Nanobody design against an acylphosphatase

The target is an acylphosphatase from the Patescibacteria group: MSEKQSELHCIVTGRVQGVAYRNFVQAIAVDLSIKGFVANLPDGSVEVLAQGEYGVLKVFKNHLQKGPTEARVGTIYEEWREPSKEFERFTIL

The starting nanobody, numbered sequentially along its chain, is: DVQLQASGGGSVQAGGSLRLSCVASQNISSFNSLGWYRQVPGSQRERVALIYGGFIFYAGSVEGRFTISRDNAKNSIYLQMNNLKPEDSAVYYCRAARGTSYWGQGTQVTVSS

A model of the two together, with the target as the first chain:
């Protein structure tokens, strides 16, 4: 019996590229069994798409705001969706 | 390397109880995430219970009936399953994670109506 899934899409701004942010995100996603991806965008931001249970995704989002030590996370633009595509794992793109 | 050994599965009638155990080959306090998952043939493995930091999460279908716990001294993770239902029948896997996932081999739980 599958549990209800939510999808969290985030655009993370700030000093978030070249500071191991994507590796940080993937490690947290693995720990929380979240599927999706994280990718650098050309404008210097980071895109995160995460699928999982709503409560778990809330904890995940808090980690995105903290980031690793060398990051300086700015505004996170978040959108909550219904999952439209199934992911098998959490990938760095 | 990390080895996880799950045990405690078996057959019970609906309404019964089982306690699953999972013993790790390494100190379980070194993991960020400890959990139990289950899988019915032909379906994806689904999370049943998770300890992450100070948080504990349960699948809605088991909340109030199942309790995850840990014993650091014994390097063990437990799942107490009460008021079992036929839909709880599955292979149960324990999992530990610290940026990488490590899985036990599973233990079968079968609940008869």
């Amino acid at each position: 019996m599958s549990e209800k899934q939510s999808e969290l899409h985030c655009i993370v701004t700030g000093r978030v590229q070249g500071v191991a942010y994507r590796n940080f995100v993937q490690a947290i996603a693995v720990d929380l069994s979240i599927k999706g991806f994280v990718a650098n965008l050309p404008d210097g931001s980071v895109e995160v798409l995460a699928q999982g249970e709503y409560g778990v995704l809330k904890v995940f989002k808090n980690h995105l705001q903290k980031g690793p030590t060398e990051a300086r996370v700015g505004t996170i633009y978040e959108e909550w969706r219904e999952p439209s595509k199934e992911f098998e794992r959490f990938t760095i793109l | 390397d990390v080895q996880l050994q799950a045990s405690g599965g078996g057959s019970v009638q609906a309404g019964g109880s089982l306690r699953l155990s999972c013993v790790a080959s390494q100190n379980i306090s070194s993991f960020n995430s400890l959990g139990w998952y289950r899988q019915v043939p032909g379906s994806q493995r689904e999370r049943v219970a998770l300890i992450y930091g100070g948080f504990i999460f349960y699948a809605g279908s088991v909340e109030g009936r199942f309790t995850i716990s840990r014993d650091n001294a014994k390097n063990s993770i437990y799942l107490q399953m009460n008021n079992l239902k036929p839909e709880d029948s599955a292979v149960y896997y324990c999992r530990a994670a610290r940026g990488t996932s490590y899985w036990g081999q599973g233990t079968q739980v079968t609940v008869s109506s």

All structures and effects described here come from computer prediction and may not reflect real binding.

The first mutant changes the nanobody's tyrosine 52 to phenylalanine and tyrosine 58 to glutamine, both in CDR2, and arginine 95 to threonine in CDR3. Tyr52 packs against the target's Asp31, Leu32, Val59 and His63, hydrogen bonding to the last, while Tyr58 only grazes target Glu53. Arg95 hydrogen bonds to target Ser33 and the backbone of Val30 and Asp31. Given these replacements, the model expects greatly diminished binding, so the starting design remains the parent sequence. No reliable complex emerges. Threonine is probably too short to make arginine's bonds, although any of the replacements could contribute.

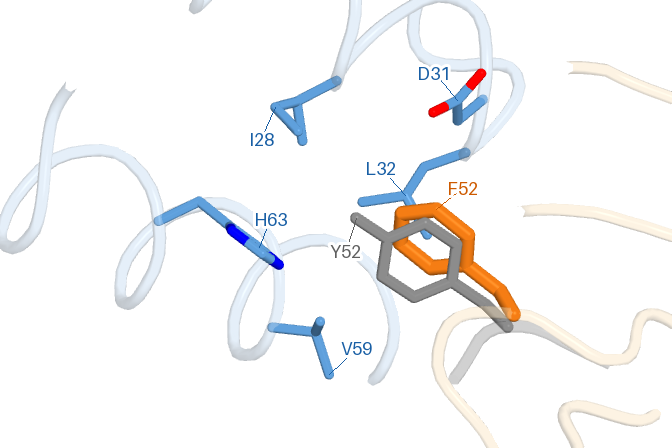
Tyrosine 52 to phenylalanine, overlaid on the parent's pose near target Ile28, Asp31, Leu32, Val59 and His63, with the old side chain gray, the new one orange and the target blue. Dashes in these pictures mark polar contacts in a single prediction; some don't hold up in repeat predictions, and the text doesn't count them.

The next mutant changes tyrosine 52 to valine and phenylalanine 55 to tryptophan, replacing two CDR2 rings that both touch target Val59. Predicted affinity stands far below the parent's, and the binder finds no dependable position. Valine probably cannot cover the patch that a ring spans, and tryptophan may be too bulky.

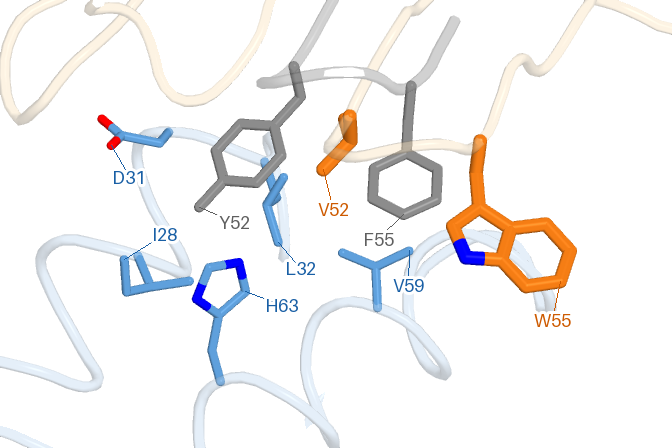
Tyrosine 52 to valine and phenylalanine 55 to tryptophan, with target Ile28, Asp31, Leu32, Val59 and His63.

Now glycine 54, a CDR2 residue with no steady contact, goes to threonine, and phenylalanine 55, which rests on target Val59, goes to tyrosine. The modelled complex forms more readily, and this mutant becomes the parent sequence. Tyr55 keeps the Val59 contact, and Thr54 stays clear of the target. The contacts do not explain the gain or assign it to either replacement.

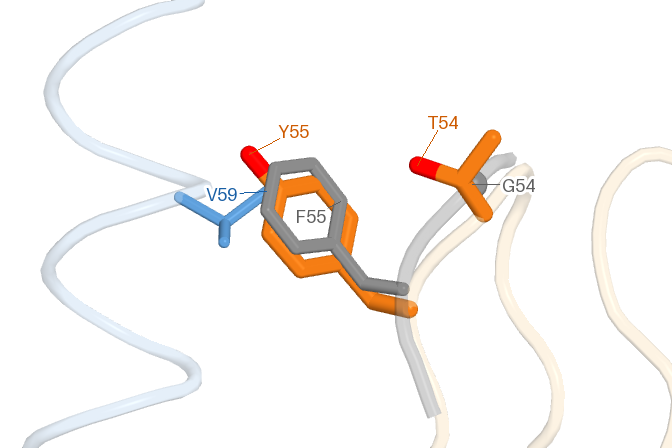
Phenylalanine 55 to tyrosine and glycine 54 to threonine, with target Val59.

The following mutant changes serine 33 to arginine, tyrosine 55 to phenylalanine and serine 101 to leucine. Ser33, in CDR1, packs against target Asp31 and hydrogen bonds to its backbone. Tyr55 lies on target Val59, and Ser101, in CDR3, brushes target Val30. The predicted effect on binding is strongly unfavorable, with no credible pose. The starting design accommodates Phe55, so crowding by arginine or leucine is the likelier cause.

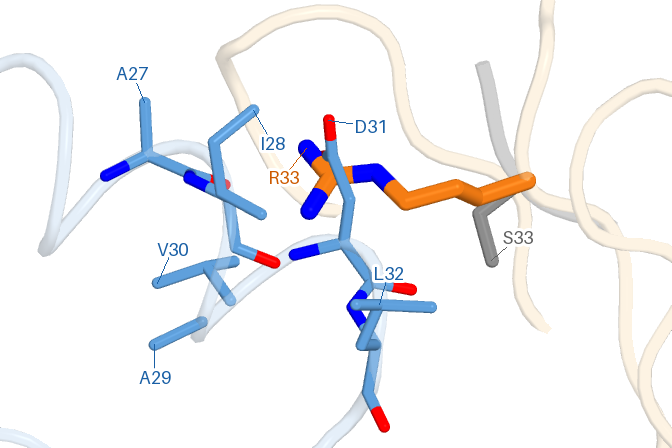
Serine 33 to arginine, overlaid on the parent's pose beside target Ala27 through Leu32.

Serine 101 to alanine, made alone, removes a hydroxyl from the residue skimming target Val30. The predicted consequence is a gain in binding, and the replacement is carried forward. Ala101 still scarcely reaches Val30. A small nonpolar group may suit this neighbor better, but no new contact accounts for the improvement.

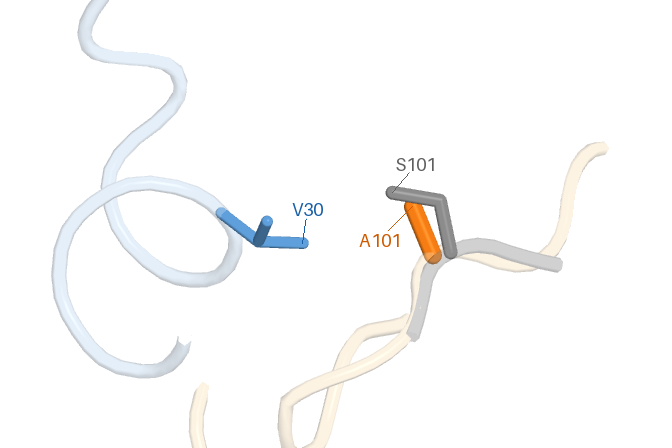
Serine 101 to alanine, with target Val30.

Next come tyrosine 58 to asparagine and arginine 95 to histidine. In the current parent, Tyr58 has no lasting contact, while Arg95 hydrogen bonds to target Ser33 and the backbone of Val30. The predicted outcome is a loss of affinity, and the parent stays. Asn58 makes no steady contact, His95 merely grazes Ser33, and the binder's Phe57 shifts from target Gly55 to Val59. Histidine's shorter reach, which forfeits both hydrogen bonds, is the likely reason.

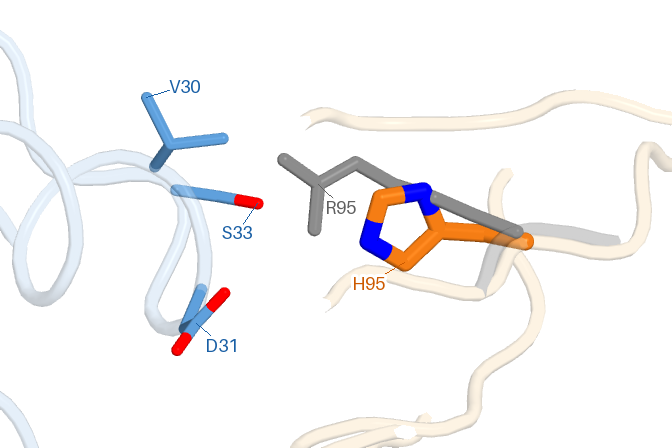
Arginine 95 to histidine, with target Val30, Asp31 and Ser33.

Another mutant changes tyrosine 55 to methionine and glycine 99 to methionine. Tyr55 covers target Val59, and Gly99, in CDR3, bonds through its backbone to target Asp31. The model expects essentially unaltered binding, so neither replacement is kept. Both interactions survive, and Met99 adds packing on target Ala27. The binder's Arg95 gains a bond to the Asp31 backbone, but it and Tyr37 lose their bonds to target Ser33, and Tyr52 leaves Asp31. These gains and losses may cancel.

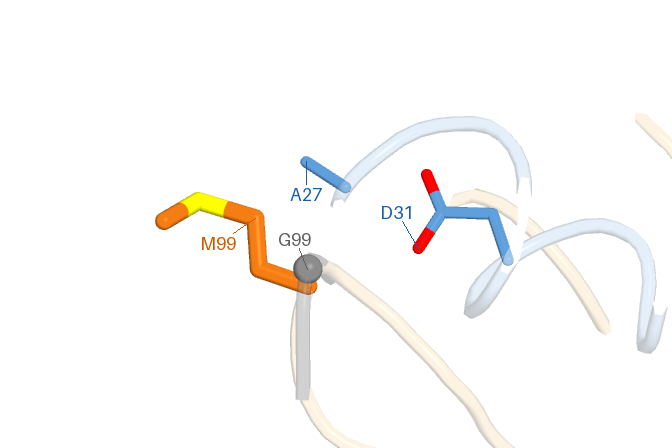
Glycine 99 to methionine, with target Ala27 and Asp31.

Threonine 100 to isoleucine alters a CDR3 residue that only brushes target Val30. Computed affinity stands about level with the parent's, and threonine stays. Ile100 is just as marginal, although the binder's Arg47 picks up packing on target Val56. The position seems too peripheral for extra hydrophobic surface to help.

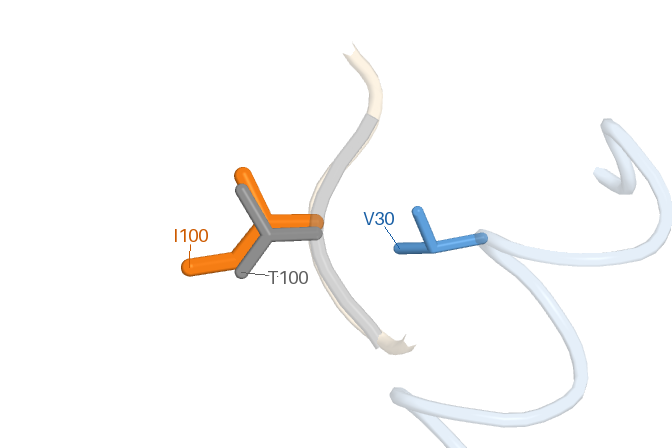
Threonine 100 to isoleucine, with target Val30.

The next mutant combines serine 33 to alanine, tyrosine 52 to phenylalanine and glycine 53 to leucine. Ser33 hydrogen bonds to the backbone of target Asp31, Tyr52 bonds to target His63 amid its packing contacts, and Gly53, in CDR2, has no steady partner. The complex is predicted to form more readily, making this the parent sequence. Both hydrogen bonds disappear, but Ala33 still packs on Asp31, Phe52 adds target Ile28 to its contacts, and Leu53 grazes His63. The binder's Phe57 trades target Gly55 for Val59, and Arg95 gains a bond to the Asp31 backbone. Better nonpolar packing may outweigh the lost bonds, though the credit cannot be divided. The result also suggests that Phe52 alone does not explain the first mutant.

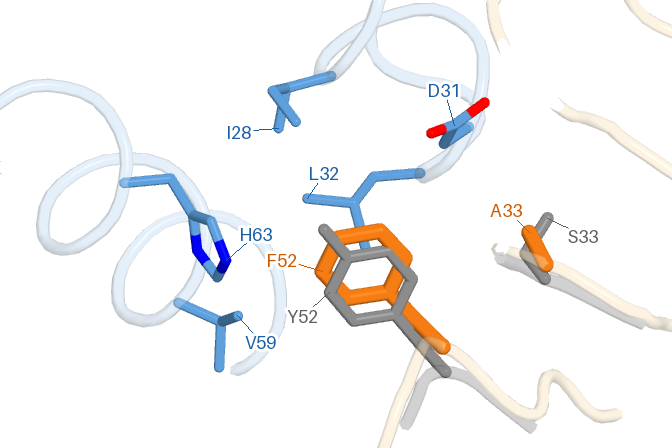
Tyrosine 52 to phenylalanine and serine 33 to alanine, with target Ile28, Asp31, Leu32, Val59 and His63.

Tyrosine 58 to serine removes a ring that lightly touches target Glu53. The predicted effect is about neutral, and the parent is retained. Ser58 makes no steady contact, so the ring probably contributes little to the interface.

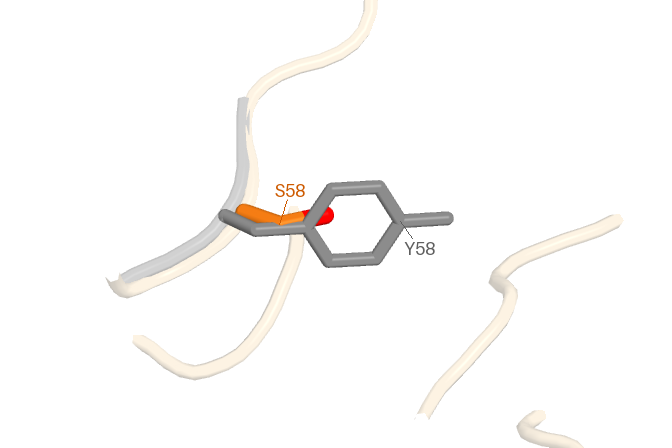
Tyrosine 58 to serine, with no target residue near enough to draw.

Now phenylalanine 52 goes to arginine, arginine 98 to lysine and glycine 99 to alanine. Phe52 fills the patch around target Ile28, Leu32 and Val59, while Arg98 and Gly99 bond to target Asp31 through the CDR3 backbone. The predicted consequence is a large loss of binding, with no trustworthy complex. Backbone bonds can in principle survive side-chain changes, so suspicion falls on placing a charge in that largely hydrophobic patch.

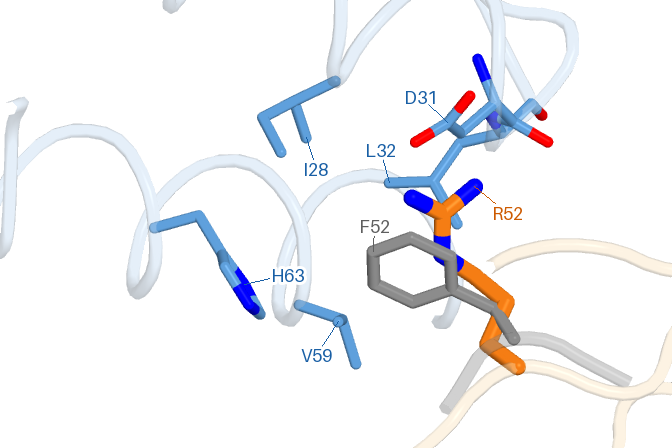
Phenylalanine 52 to arginine, overlaid on the parent's pose near target Ile28, Asp31, Leu32, Val59 and His63.

The following mutant changes alanine 33 to lysine, phenylalanine 57 to isoleucine and arginine 95 to methionine. Ala33 sits against target Asp31, Phe57 in CDR2 covers target Val56 and Val59, and Arg95 bonds to the backbone of target Val30 and Asp31. The predicted outcome is a steep loss of affinity, and the pose becomes uncertain. Each replacement is suspect: lysine needs room, isoleucine offers less surface, and methionine cannot donate arginine's hydrogen bonds.

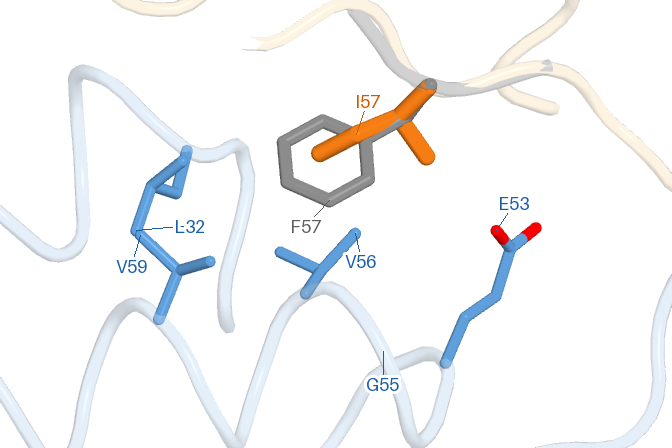
Phenylalanine 57 to isoleucine, overlaid on the parent's pose near target Leu32, Glu53, Gly55, Val56 and Val59.

Leucine 53 to tryptophan and alanine 97 to leucine enlarge two side chains. Leu53 skims target His63, and Ala97, in CDR3, packs on target Asp31. The model expects much weaker binding and cannot place the binder with confidence. Crowding is plausible, especially beside the closely surrounded Asp31.

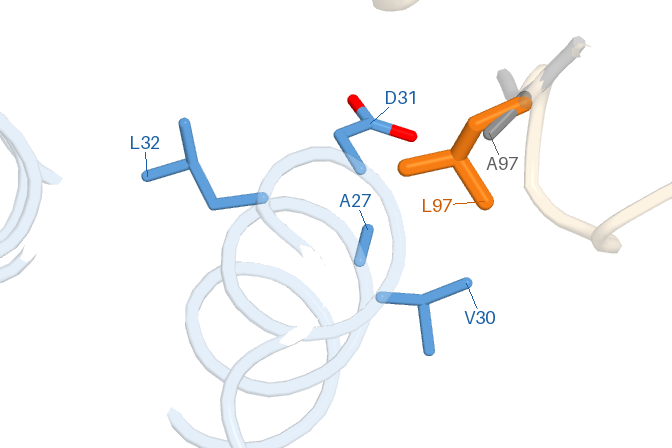
Alanine 97 to leucine, overlaid on the parent's pose near target Ala27, Val30, Asp31 and Leu32.

Next, asparagine 32 goes to tyrosine and leucine 50 to glycine. Asn32, in CDR1, hydrogen bonds to target Asp31, and Leu50, in CDR2, packs on target Leu32. Predicted affinity falls far below the parent's, without a reliable pose. Tyrosine may not fit where the small amide bonds, and glycine probably leaves a gap.

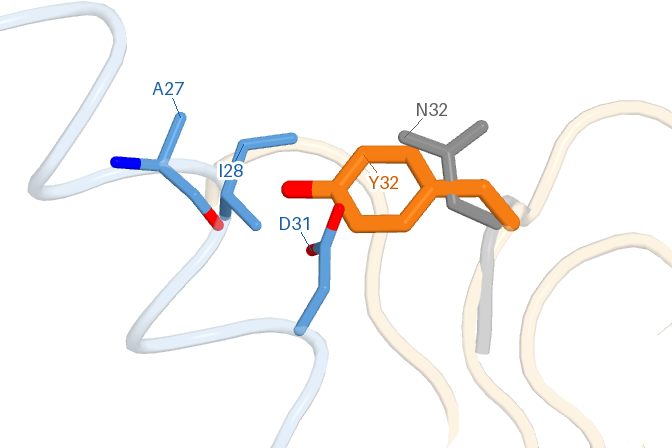
Asparagine 32 to tyrosine, overlaid on the parent's pose near target Ala27, Ile28 and Asp31.

Another mutant changes alanine 33 to valine, tyrosine 55 to isoleucine and glycine 99 to serine. Ala33 and Gly99 both meet target Asp31, and Tyr55 rests on target Val59. The modelled complex forms far less readily, and no arrangement is convincing. Since position 99 accommodates methionine in an earlier mutant, the branched side chains at 33 and 55 are likelier causes.

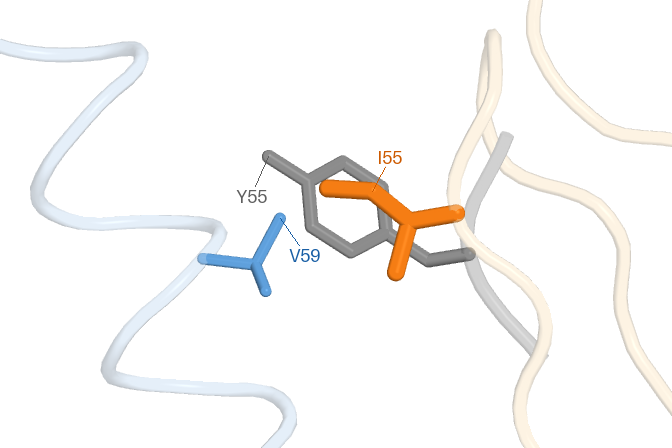
Tyrosine 55 to isoleucine, with target Val59.

Tyrosine 55 to lysine and glycine 99 to alanine revisit the ring on target Val59 and the backbone bond to target Asp31. The predicted effect is unfavorable, and the parent stands. Lys55 still packs on Val59, and Ala99 keeps the bond while reaching target Ala27, but the binder's Leu50 loses target Leu32. That lost packing, or a charge beside a valine, may explain the decline.

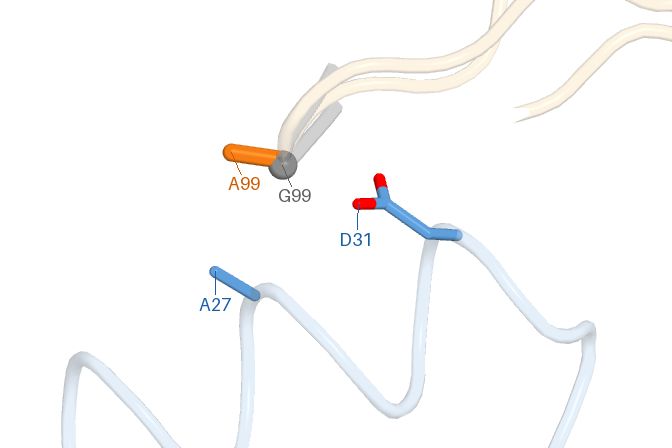
Glycine 99 to alanine, with target Ala27 and Asp31.

The best design overall carries Ala33, Phe52, Leu53, Thr54, Tyr55 and Ala101. It is predicted to bind far better than the starting design, with a confidently modelled interface: DVQLQASGGGSVQAGGSLRLSCVASQNISSFNALGWYRQVPGSQRERVALIFLTYIFYAGSVEGRFTISRDNAKNSIYLQMNNLKPEDSAVYYCRAARGTAYWGQGTQVTVSS

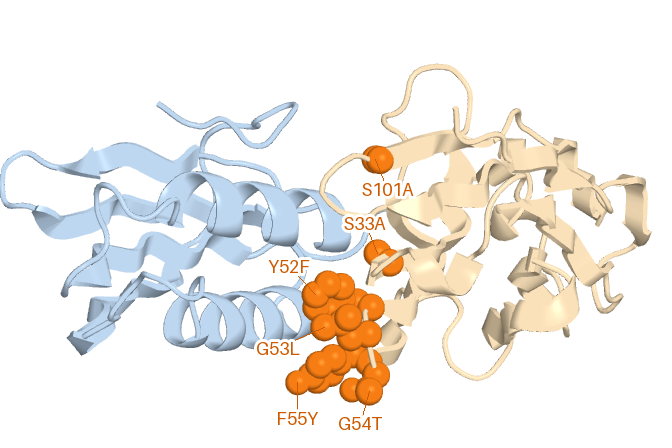
The final complex, with the target pale blue, the binder pale orange and the side chains that differ from the start as orange spheres.

Against this target, the predictions favor covering the helical patch of Ile28, Leu32, Val56, Val59 and His63 with CDR2: leucine at 50, phenylalanine at 52 and 57, and tyrosine at 55. They also favor surrounding target Asp31 with the binder's Asn32, small residues at 33 and 97, and the backbone of 98 and 99, while the long Arg95 reaches the backbone of target Val30 and Asp31. Further contacts, never varied here, join binder Tyr37 to target Ser33, binder Arg47 to target Glu53 by a salt bridge, and binder residues 59 to 61 to target Glu3.

Binder positions 58 and 100 appear tolerant, and 101 favors alanine over serine. The predictions argue against bulk at 32, 33 or 97, charge at 52 or 55, loss of the ring at 52 or 57, and replacement of Arg95, although all these warnings come from mutants carrying more than one replacement.